Mutating a nanobody against the UPF0250 protein MESMUL_06280

The target is MESMUL_06280, a UPF0250 protein from Sutterellaceae, and the sequence used here may be one domain of it. Its binding site spans a set of strands, the loops beside them and a neighboring helical surface, mixing hydrophobic side chains with charged and polar ones. All structures and outcomes below are computed predictions, and none has been checked by experiment.

Target sequence: MASSDSEKLLKFPSLFPIKVVGVAREGFTSEIHACVLDLVPDFDPESLENRLSSKGNYQSVTVRVIAQSQEHLDQIYLALNKIDGVKFIL

Starting nanobody sequence: QVQLQESGGGLEQPGGSLRLSCATSGVSFTDTNMGWYRQAPGKQRELVATFFVGGRIKYADFVEGRFTISRDNAKNTVYLQMNGLRPEDTAVYYCHADVFDDEELILASYWGQGTQVTVSS

The two are predicted to dock like this:
Amino acid sequence: MASSDSEKLLKFPSLFPIKVVGVAREGFTSEIHACVLDLVPDFDPESLENRLSSKGNYQSVTVRVIAQSQEHLDQIYLALNKIDGVKFIL
Amino acid sequence: QVQLQESGGGLEQPGGSLRLSCATSGVSFTDTNMGWYRQAPGKQRELVATFFVGGRIKYADFVEGRFTISRDNAKNTVYLQMNGLRPEDTAVYYCHADVFDDEELILASYWGQGTQVTVSS
């Protein structure tokens, strides 16, 4: 079945770069950091990257997490989406 | 310039199969969510499946395990394998791209021209 491409069959554990984009605000990065630490206790905080959009209205925070399973990855996405001001996650 | 070109549509019998292809140019799968939408006559365009940047996949409930989205990064092509076709699957199927604009931190949507899928009753 051609649908078994490597992109469809995610391997676990694996490193996933997750980019969270939201409305720029004080505390956005720290809330994302805390959320990730709760779900990924071995998260490397030095891997966290953030920056503002050109006009400063939006902010992105990239975290690189080792997800243990599809269920674990889904939990991380769900928790991040609940953070106030999140617009979308890549 | 982003271009999306669908192919593989056609006429099929109930229970049959079709494989749709979406050839892409001007996008990178590392910053683009790819998907398939469909629109039947007189209805609103509706999501069929999305292949997210990180590899997560989401299907609409009506798919019921019958369709499979996949991606070939080397060929810049996204597929929709459609099995167990039903008359209610008759629609124009559109390839869709949400391209991340890293400078403005927004998603920009692009659509293909569509490919007709017809399942006889």
């Amino acid at each position: 079945m051609a649908s078994s491409d490597s992109e469809k069959l995610l391997k676990f554990p694996s490193l996933f770069p997750i980019k969270v984009v939201g409305v720029a605000r004080e505390g956005f990065t720290s809330e994302i950091h805390a959320c990730v630490l709760d779900l990924v206790p071995d998260f490397d905080p030095e891997s966290l990257e953030n920056r503002l959009s050109s006009k400063g209205n939006y902010q992105s925070v990239t975290v690189r997490v080792i997800a243990q399973s599809q269920e674990h990855l889904d939990q991380i996405y769900l928790a991040l989406n609940k953070i106030d001001g999140v617009k979308f996650i890549l | 310039q982003v271009q999306l070109q669908e192919s593989g549509g056609g006429l099929e019998q109930p229970g049959g199969s079709l494989r749709l292809s979406c050839a892409t140019s001007g996008v990178s799968f590392t910053d683009t969510n790819m998907g398939w939408y469909r629109q039947a006559p007189g209805k609103q365009r509706e999501l069929v499946a999305t292949f997210f940047v990180g590899g997560r996949i989401k299907y609409a409930d009506f798919v019921e395990g019958r369709f499979t989205i996949s991606r070939d990064n080397a060929k810049n092509t996204v597929y929709l394998q459609m099995n167990g076709l039903r008359p209610e699957d008759t629609a124009v199927y559109y390839c869709h791209a949400d391209v991340f604009d890293d400078e403005e931190l927004i998603l920009a949507s692009y659509w293909g021209q569509g490919t007709q899928v017809t399942v006889s009753s």

Residues are numbered sequentially along each chain, not by an antibody scheme. At the start, the nanobody's CDR3 supplies most of the interface. Its F100 rests on target K19, V21, F88 and L90, while residues 102 to 105 run along the target's stretch from R51 to S60. In CDR2, V53 leans on target L90. Each step mutates the best design so far and is compared with it.

We begin with L107K in CDR3, which leaves predicted binding about the same. Lysine lies against target F88 as leucine does, probably using the hydrocarbon part of its side chain. Elsewhere, binder D102 gains a salt bridge to target K19 and binder I106 meets target Y58, without a net benefit. Leucine stays.

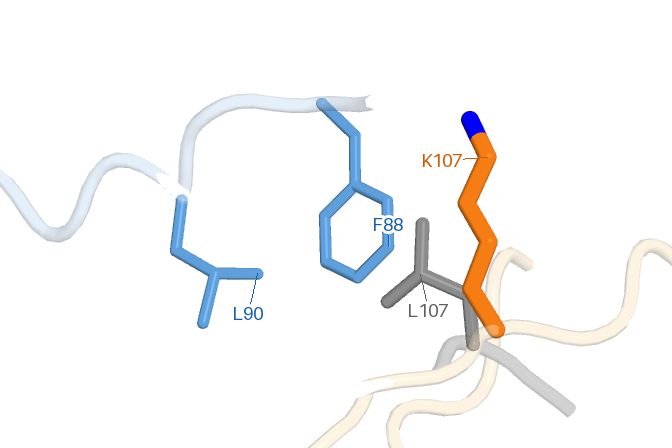
L107K near target F88 and L90, with the old side chain in gray, the new one in orange and target residues in blue. Each close-up shows one of several predicted models, with close polar atoms joined by dashes; a bond that most other predictions lack is treated as absent in the text.

Next is E103M, also in CDR3, and the calculation is indifferent to it. Residue 103 hydrogen-bonds to target S54 backbone to backbone, which methionine can do as well as glutamate. Binder F100 loses touch with target V21, at no evident cost. The mutation is not kept.

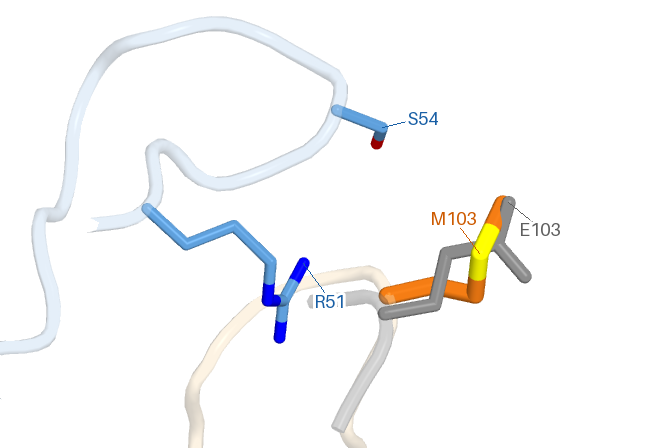
E103M with target R51 and S54.

With D102S, the modelled interface is about as good as before. The CDR3 aspartate holds target R51 through both a salt bridge and a backbone hydrogen bond, and serine retains only the latter. This suggests that the charge pair adds little here. The starting design remains the best so far.

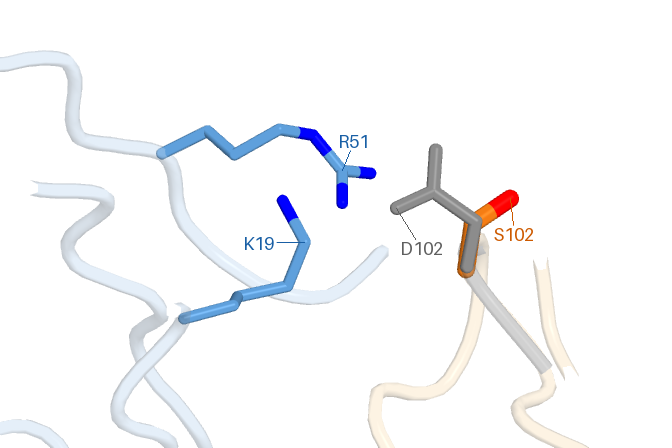
D102S beside target K19 and R51.

L107Y is predicted to impair binding severely. Where leucine sat against target F88, there are now no contacts to read, because the variant cannot be placed reliably on the target. Since flexible lysine was tolerated, a bulky, rigid ring may be a poor fit. The mutation is discarded.

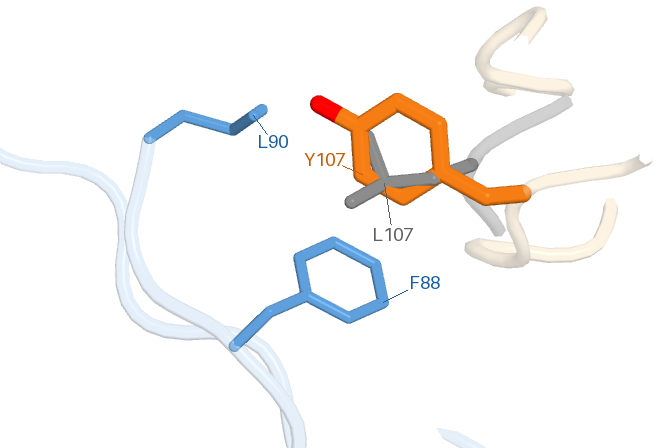
L107Y next to target F88 and L90.

The following step combines E103D and L107G, a pair the calculation strongly disfavors. No dependable binding arrangement emerges. Glycine removes the side chain that covered target F88 and may loosen CDR3, while aspartate shortens the residue bonded to target S54. Either could contribute, and neither is kept.

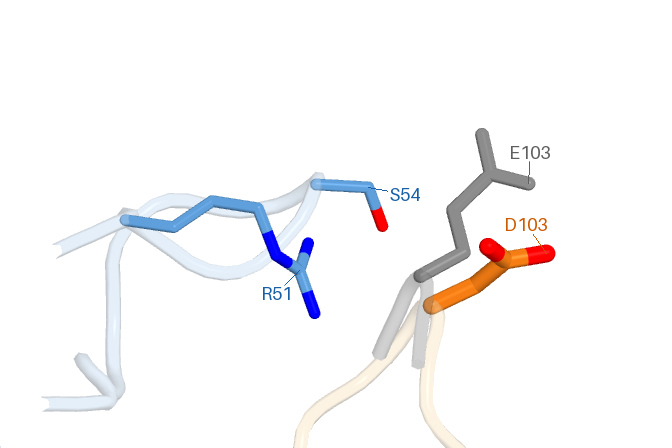
E103D, one of the two mutations, with target R51 and S54.

E103Q makes no appreciable difference to predicted binding. The charge disappears, but the backbone bond to target S54 survives. Together with the methionine result, this implies that position 103 works mainly through its main chain. Glutamate is retained.

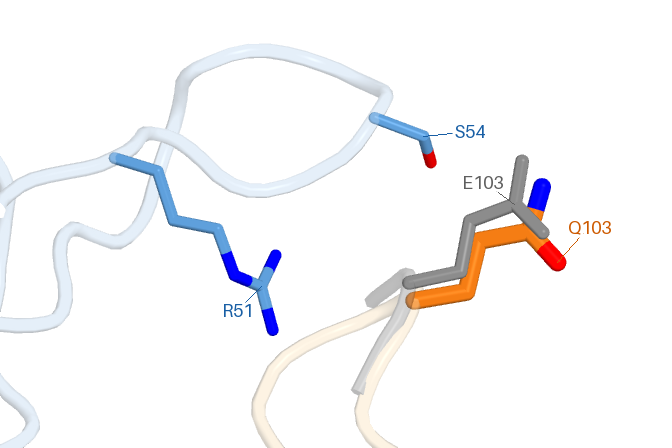
E103Q alongside target R51 and S54.

When G55R in CDR2 is paired with L105N in CDR3, the modelled interface deteriorates sharply, leaving no trustworthy pose. Glycine 55 only grazed target L10, and arginine may crowd that spot or strain the loop. Leucine 105 lay across target S53, Y58, Q59 and S60, which a polar asparagine might cover less well. The two effects cannot be separated, and both mutations are dropped.

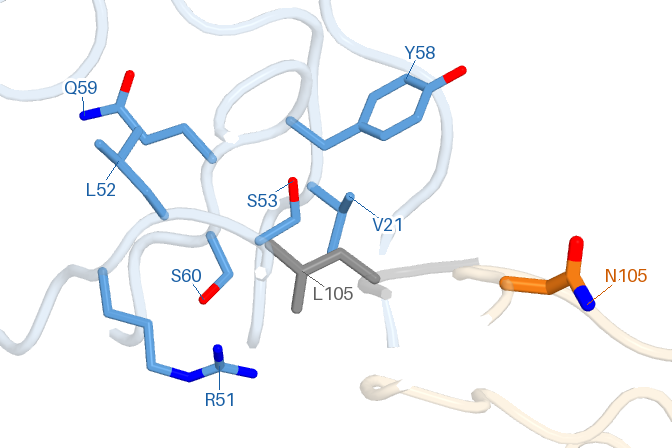
L105N, laid onto the earlier design's pose, among target V21, R51, L52, S53, Y58, Q59 and S60.

R56L in CDR2 is predicted to diminish binding. The arginine only brushes target L10, Q70, D74 and Y77. Leucine settles against D74 and Y77, and the nanobody shifts its position. A purely hydrophobic group may be an awkward neighbor for the D74 carboxylate, though the shift makes the cause hard to pin down. Arginine stays.

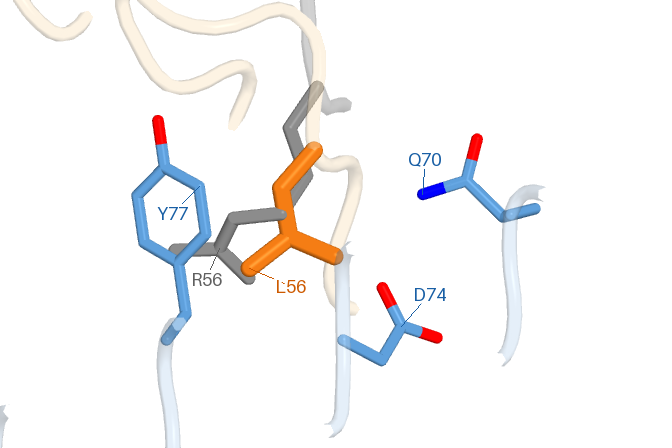
R56L facing target Q70, D74 and Y77.

Back in CDR3, L105M is favored by the calculation. Methionine keeps leucine's contacts with target S53, Y58, Q59 and S60 and extends to target R51 and L52. Its longer, unbranched side chain plausibly follows this surface more closely. Binder D102 loses its backbone bond to R51, but binder N33 now meets target L90, and binder F52 meets both Y77 and L90. This becomes the best design so far.

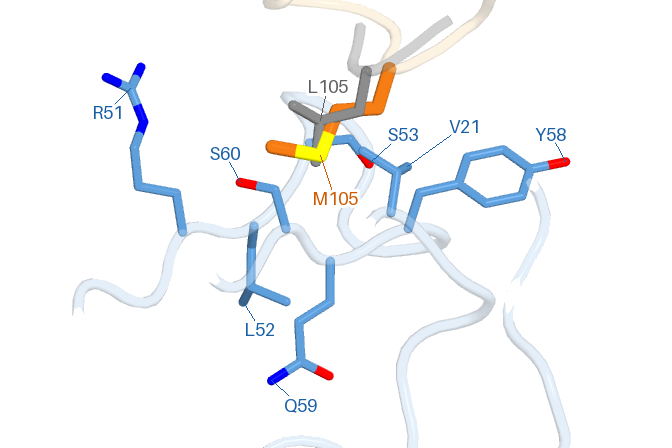
L105M surrounded by target V21, R51, L52, S53, Y58, Q59 and S60.

I57V in CDR2 together with D102G in CDR3 is predicted to impair binding greatly, and the complex no longer has a convincing arrangement. Isoleucine 57 had rested on target L10, while aspartate 102 made only faint contact with target R51. Valine offers less surface and glycine makes a loop more flexible, but these modest contacts do not account for so large a loss. Neither mutation is carried forward.

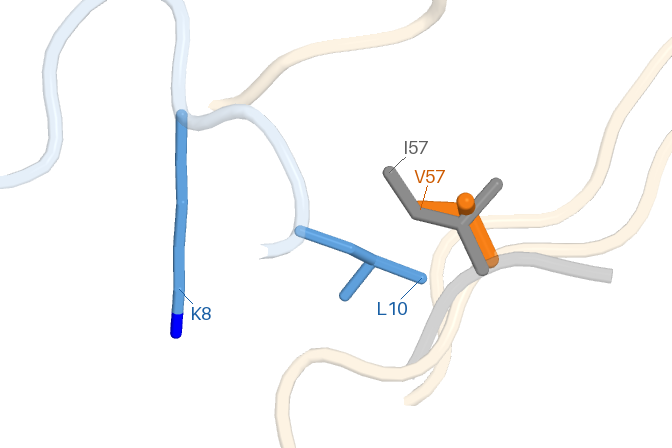
I57V near target K8 and L10.

The modelled interface improves with F52Y and I57T, both in CDR2. Tyrosine 52 preserves the ring's packing on target Y77 and L90 and also reaches I89. At position 57, contact with target L10 gives way to a backbone hydrogen bond to target Q70. CDR2 may now sit more snugly against the helix, although the gain cannot be assigned to one mutation. Both join M105 in the best design so far.

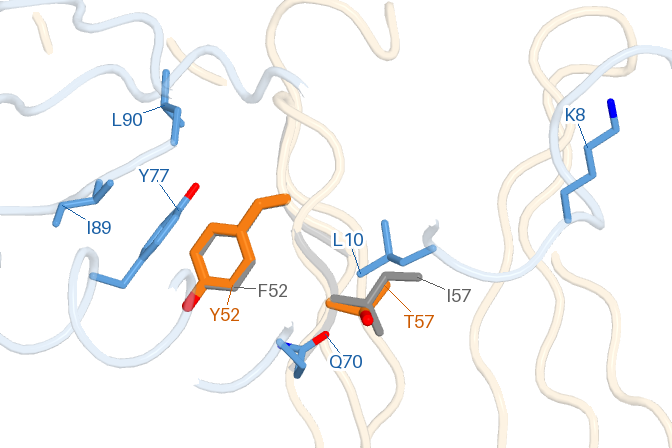
F52Y and I57T with target K8, L10, Q70, Y77, I89 and L90.

R56I is heavily disfavored by the calculation. In the current design, arginine 56 lies along target L73 and Y77 and forms a salt bridge with D74. Isoleucine touches L73, Y77 and target F16, but loses the bridge, and the nanobody moves. As with leucine, hydrophobic contact alone appears insufficient here. The mutation is set aside.

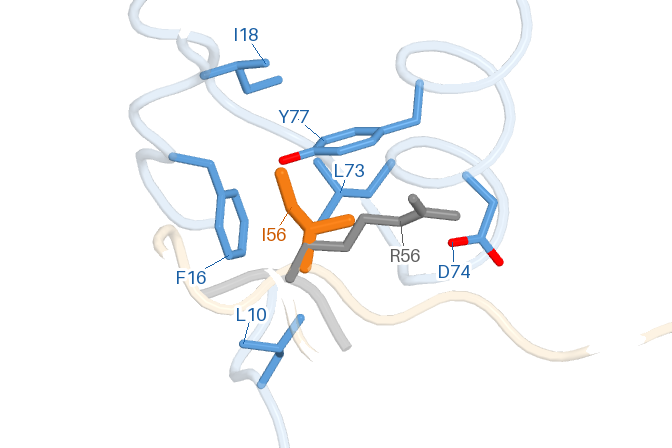
R56I amid target L10, F16, I18, L73, D74 and Y77.

Combining Y52Q with L107F is predicted to diminish binding drastically, with no reliable pose to inspect. Glutamine removes the ring that spanned target Y77, I89 and L90. Phenylalanine puts a ring beside target F88, where tyrosine fared badly. Both are plausible liabilities, and the best design so far is unchanged.

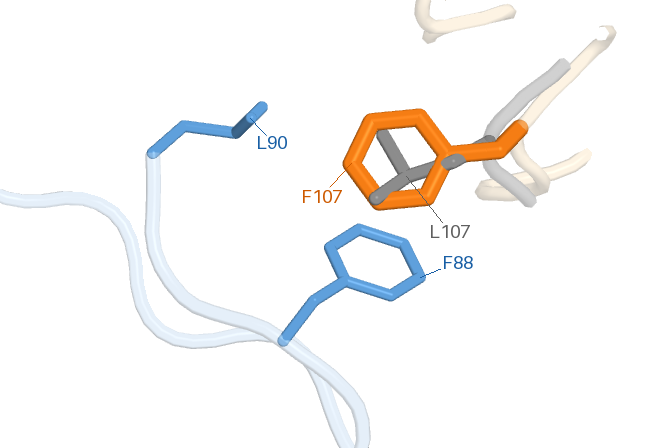
L107F, one of the two mutations, beside target F88 and L90.

R56Y is predicted to boost binding. Like arginine, tyrosine covers target L73 and Y77, and it replaces the salt bridge to D74 with a hydrogen bond while also packing against that residue. A broad ring with a polar tip seems well matched to a patch where hydrophobic side chains border a carboxylate. Y56 enters the best design so far.

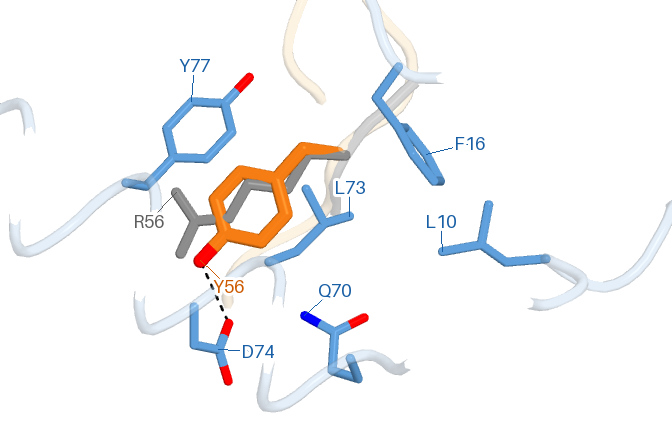
R56Y with target L10, F16, Q70, L73, D74 and Y77.

The reversal Y56R, made together with L107F, causes the modelled interface to deteriorate markedly. Arginine returns to target L73 and Y77 without bonding to D74. Phenylalanine 107 touches target L90 as well as F88, and binder D102 gains a salt bridge to target K19. However, framework R19 loses its salt bridge to target E7, and binder N33 loses both its hydrogen bond to the I89 backbone and its packing on L90. Local gains can thus accompany wider losses, though the blame cannot be divided here. Both mutations are rejected.

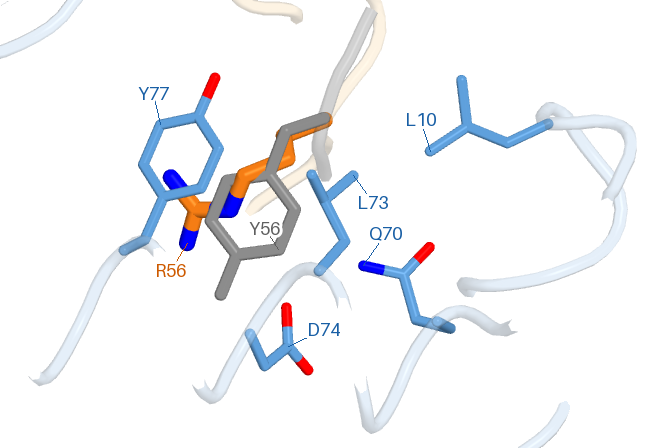
Y56R near target L10, Q70, L73, D74 and Y77.

E104D in CDR3 has essentially no effect on predicted binding. Both acids merely skim target S53, S54 and Y58, so shortening the side chain changes little at the interface. Glutamate remains.

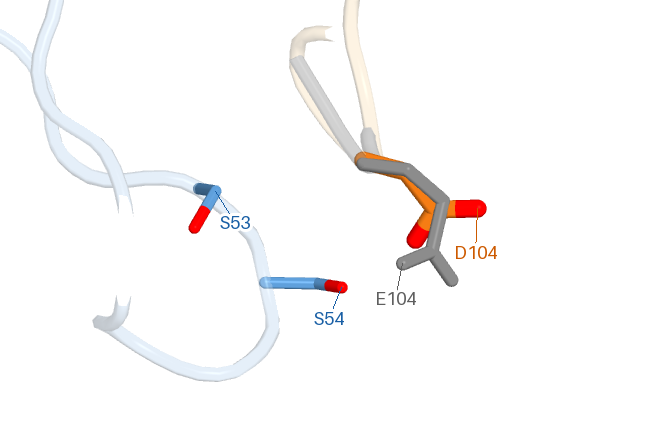
E104D next to target S53 and S54.

Y52R with Y56D is predicted to impair binding substantially. Arginine 52 keeps target Y77 but lets go of I89 and L90. Aspartate 56 leaves the helix patch for target L10 and places a negative charge near D74, where repulsion is likely. Binder N33 also loses its contacts with I89 and L90, and binder T57 its bond to Q70. Neither mutation is tested alone, and both tyrosines stay.

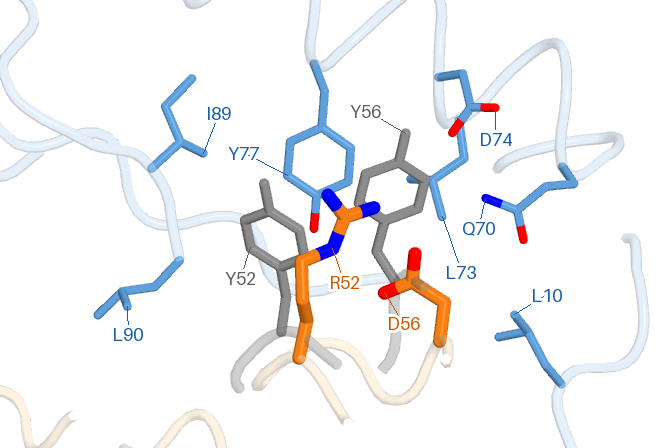
Y52R and Y56D with target L10, Q70, L73, D74, Y77, I89 and L90.

The calculation strongly disfavors Y56F. Phenylalanine still packs on target L73, D74 and Y77, but without the hydroxyl it cannot hydrogen-bond to D74. The links from binder R19 to target E7 and from binder T57 to target Q70 vanish too. Because only the hydroxyl was removed, its bond probably helps hold this side of the nanobody in place. Tyrosine is kept.

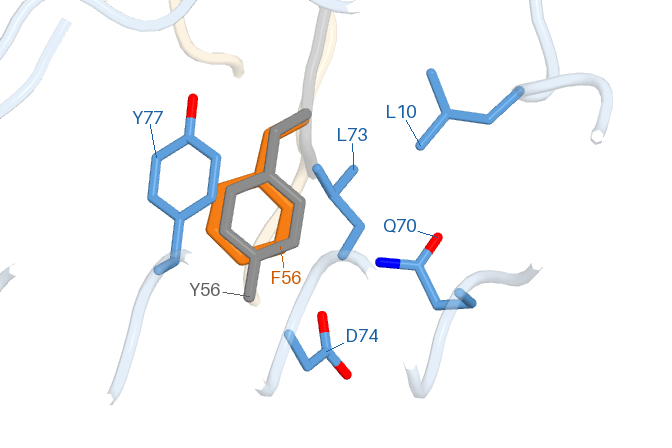
Y56F against target L10, Q70, L73, D74 and Y77.

The best design overall carries F52Y, R56Y, I57T and L105M. Its predicted binding is far better than that of the start, and its interface is modelled with confidence.

Final nanobody sequence: QVQLQESGGGLEQPGGSLRLSCATSGVSFTDTNMGWYRQAPGKQRELVATFYVGGYTKYADFVEGRFTISRDNAKNTVYLQMNGLRPEDTAVYYCHADVFDDEEMILASYWGQGTQVTVSS

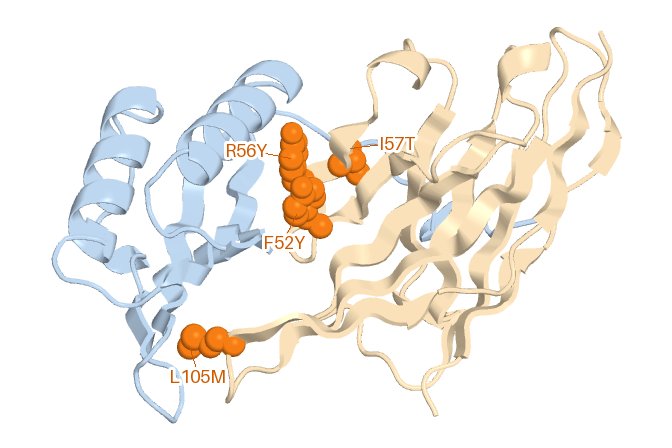
The final complex, with the target in pale blue, the nanobody in pale orange and the side chains that differ from the start as orange spheres.

On the target's helix, the predictions favor a side chain at binder position 56 that both covers L73 and Y77 and donates a hydrogen bond to D74. Tyrosine does best, ahead of arginine. Nearby, they favor Y52 and T57 as a pair, with the ring across target Y77, I89 and L90 and the backbone bonded to Q70. On the strands, they favor a long, flexible hydrophobic residue at 105, with methionine ultimately reaching from target V21 to the R51 to S60 stretch, and a nonaromatic chain such as leucine or lysine at 107 against F88.

Binder F100, V53 and N33 complete the modelled cover of target L90, while framework R19 and D72 meet target E7 and S6, but none of these was varied. Positions 102 to 104 are more forgiving, accepting serine at 102, methionine or glutamine at 103 and aspartate at 104, each without predicted gain. The predictions argue against purely hydrophobic residues at 56 and tyrosine at 107. With less certainty, since these came only in pairs, they also discourage an acid facing D74, loss of the ring at 52, phenylalanine at 107, glycine at 102 or 107, arginine at 55 and asparagine at 105.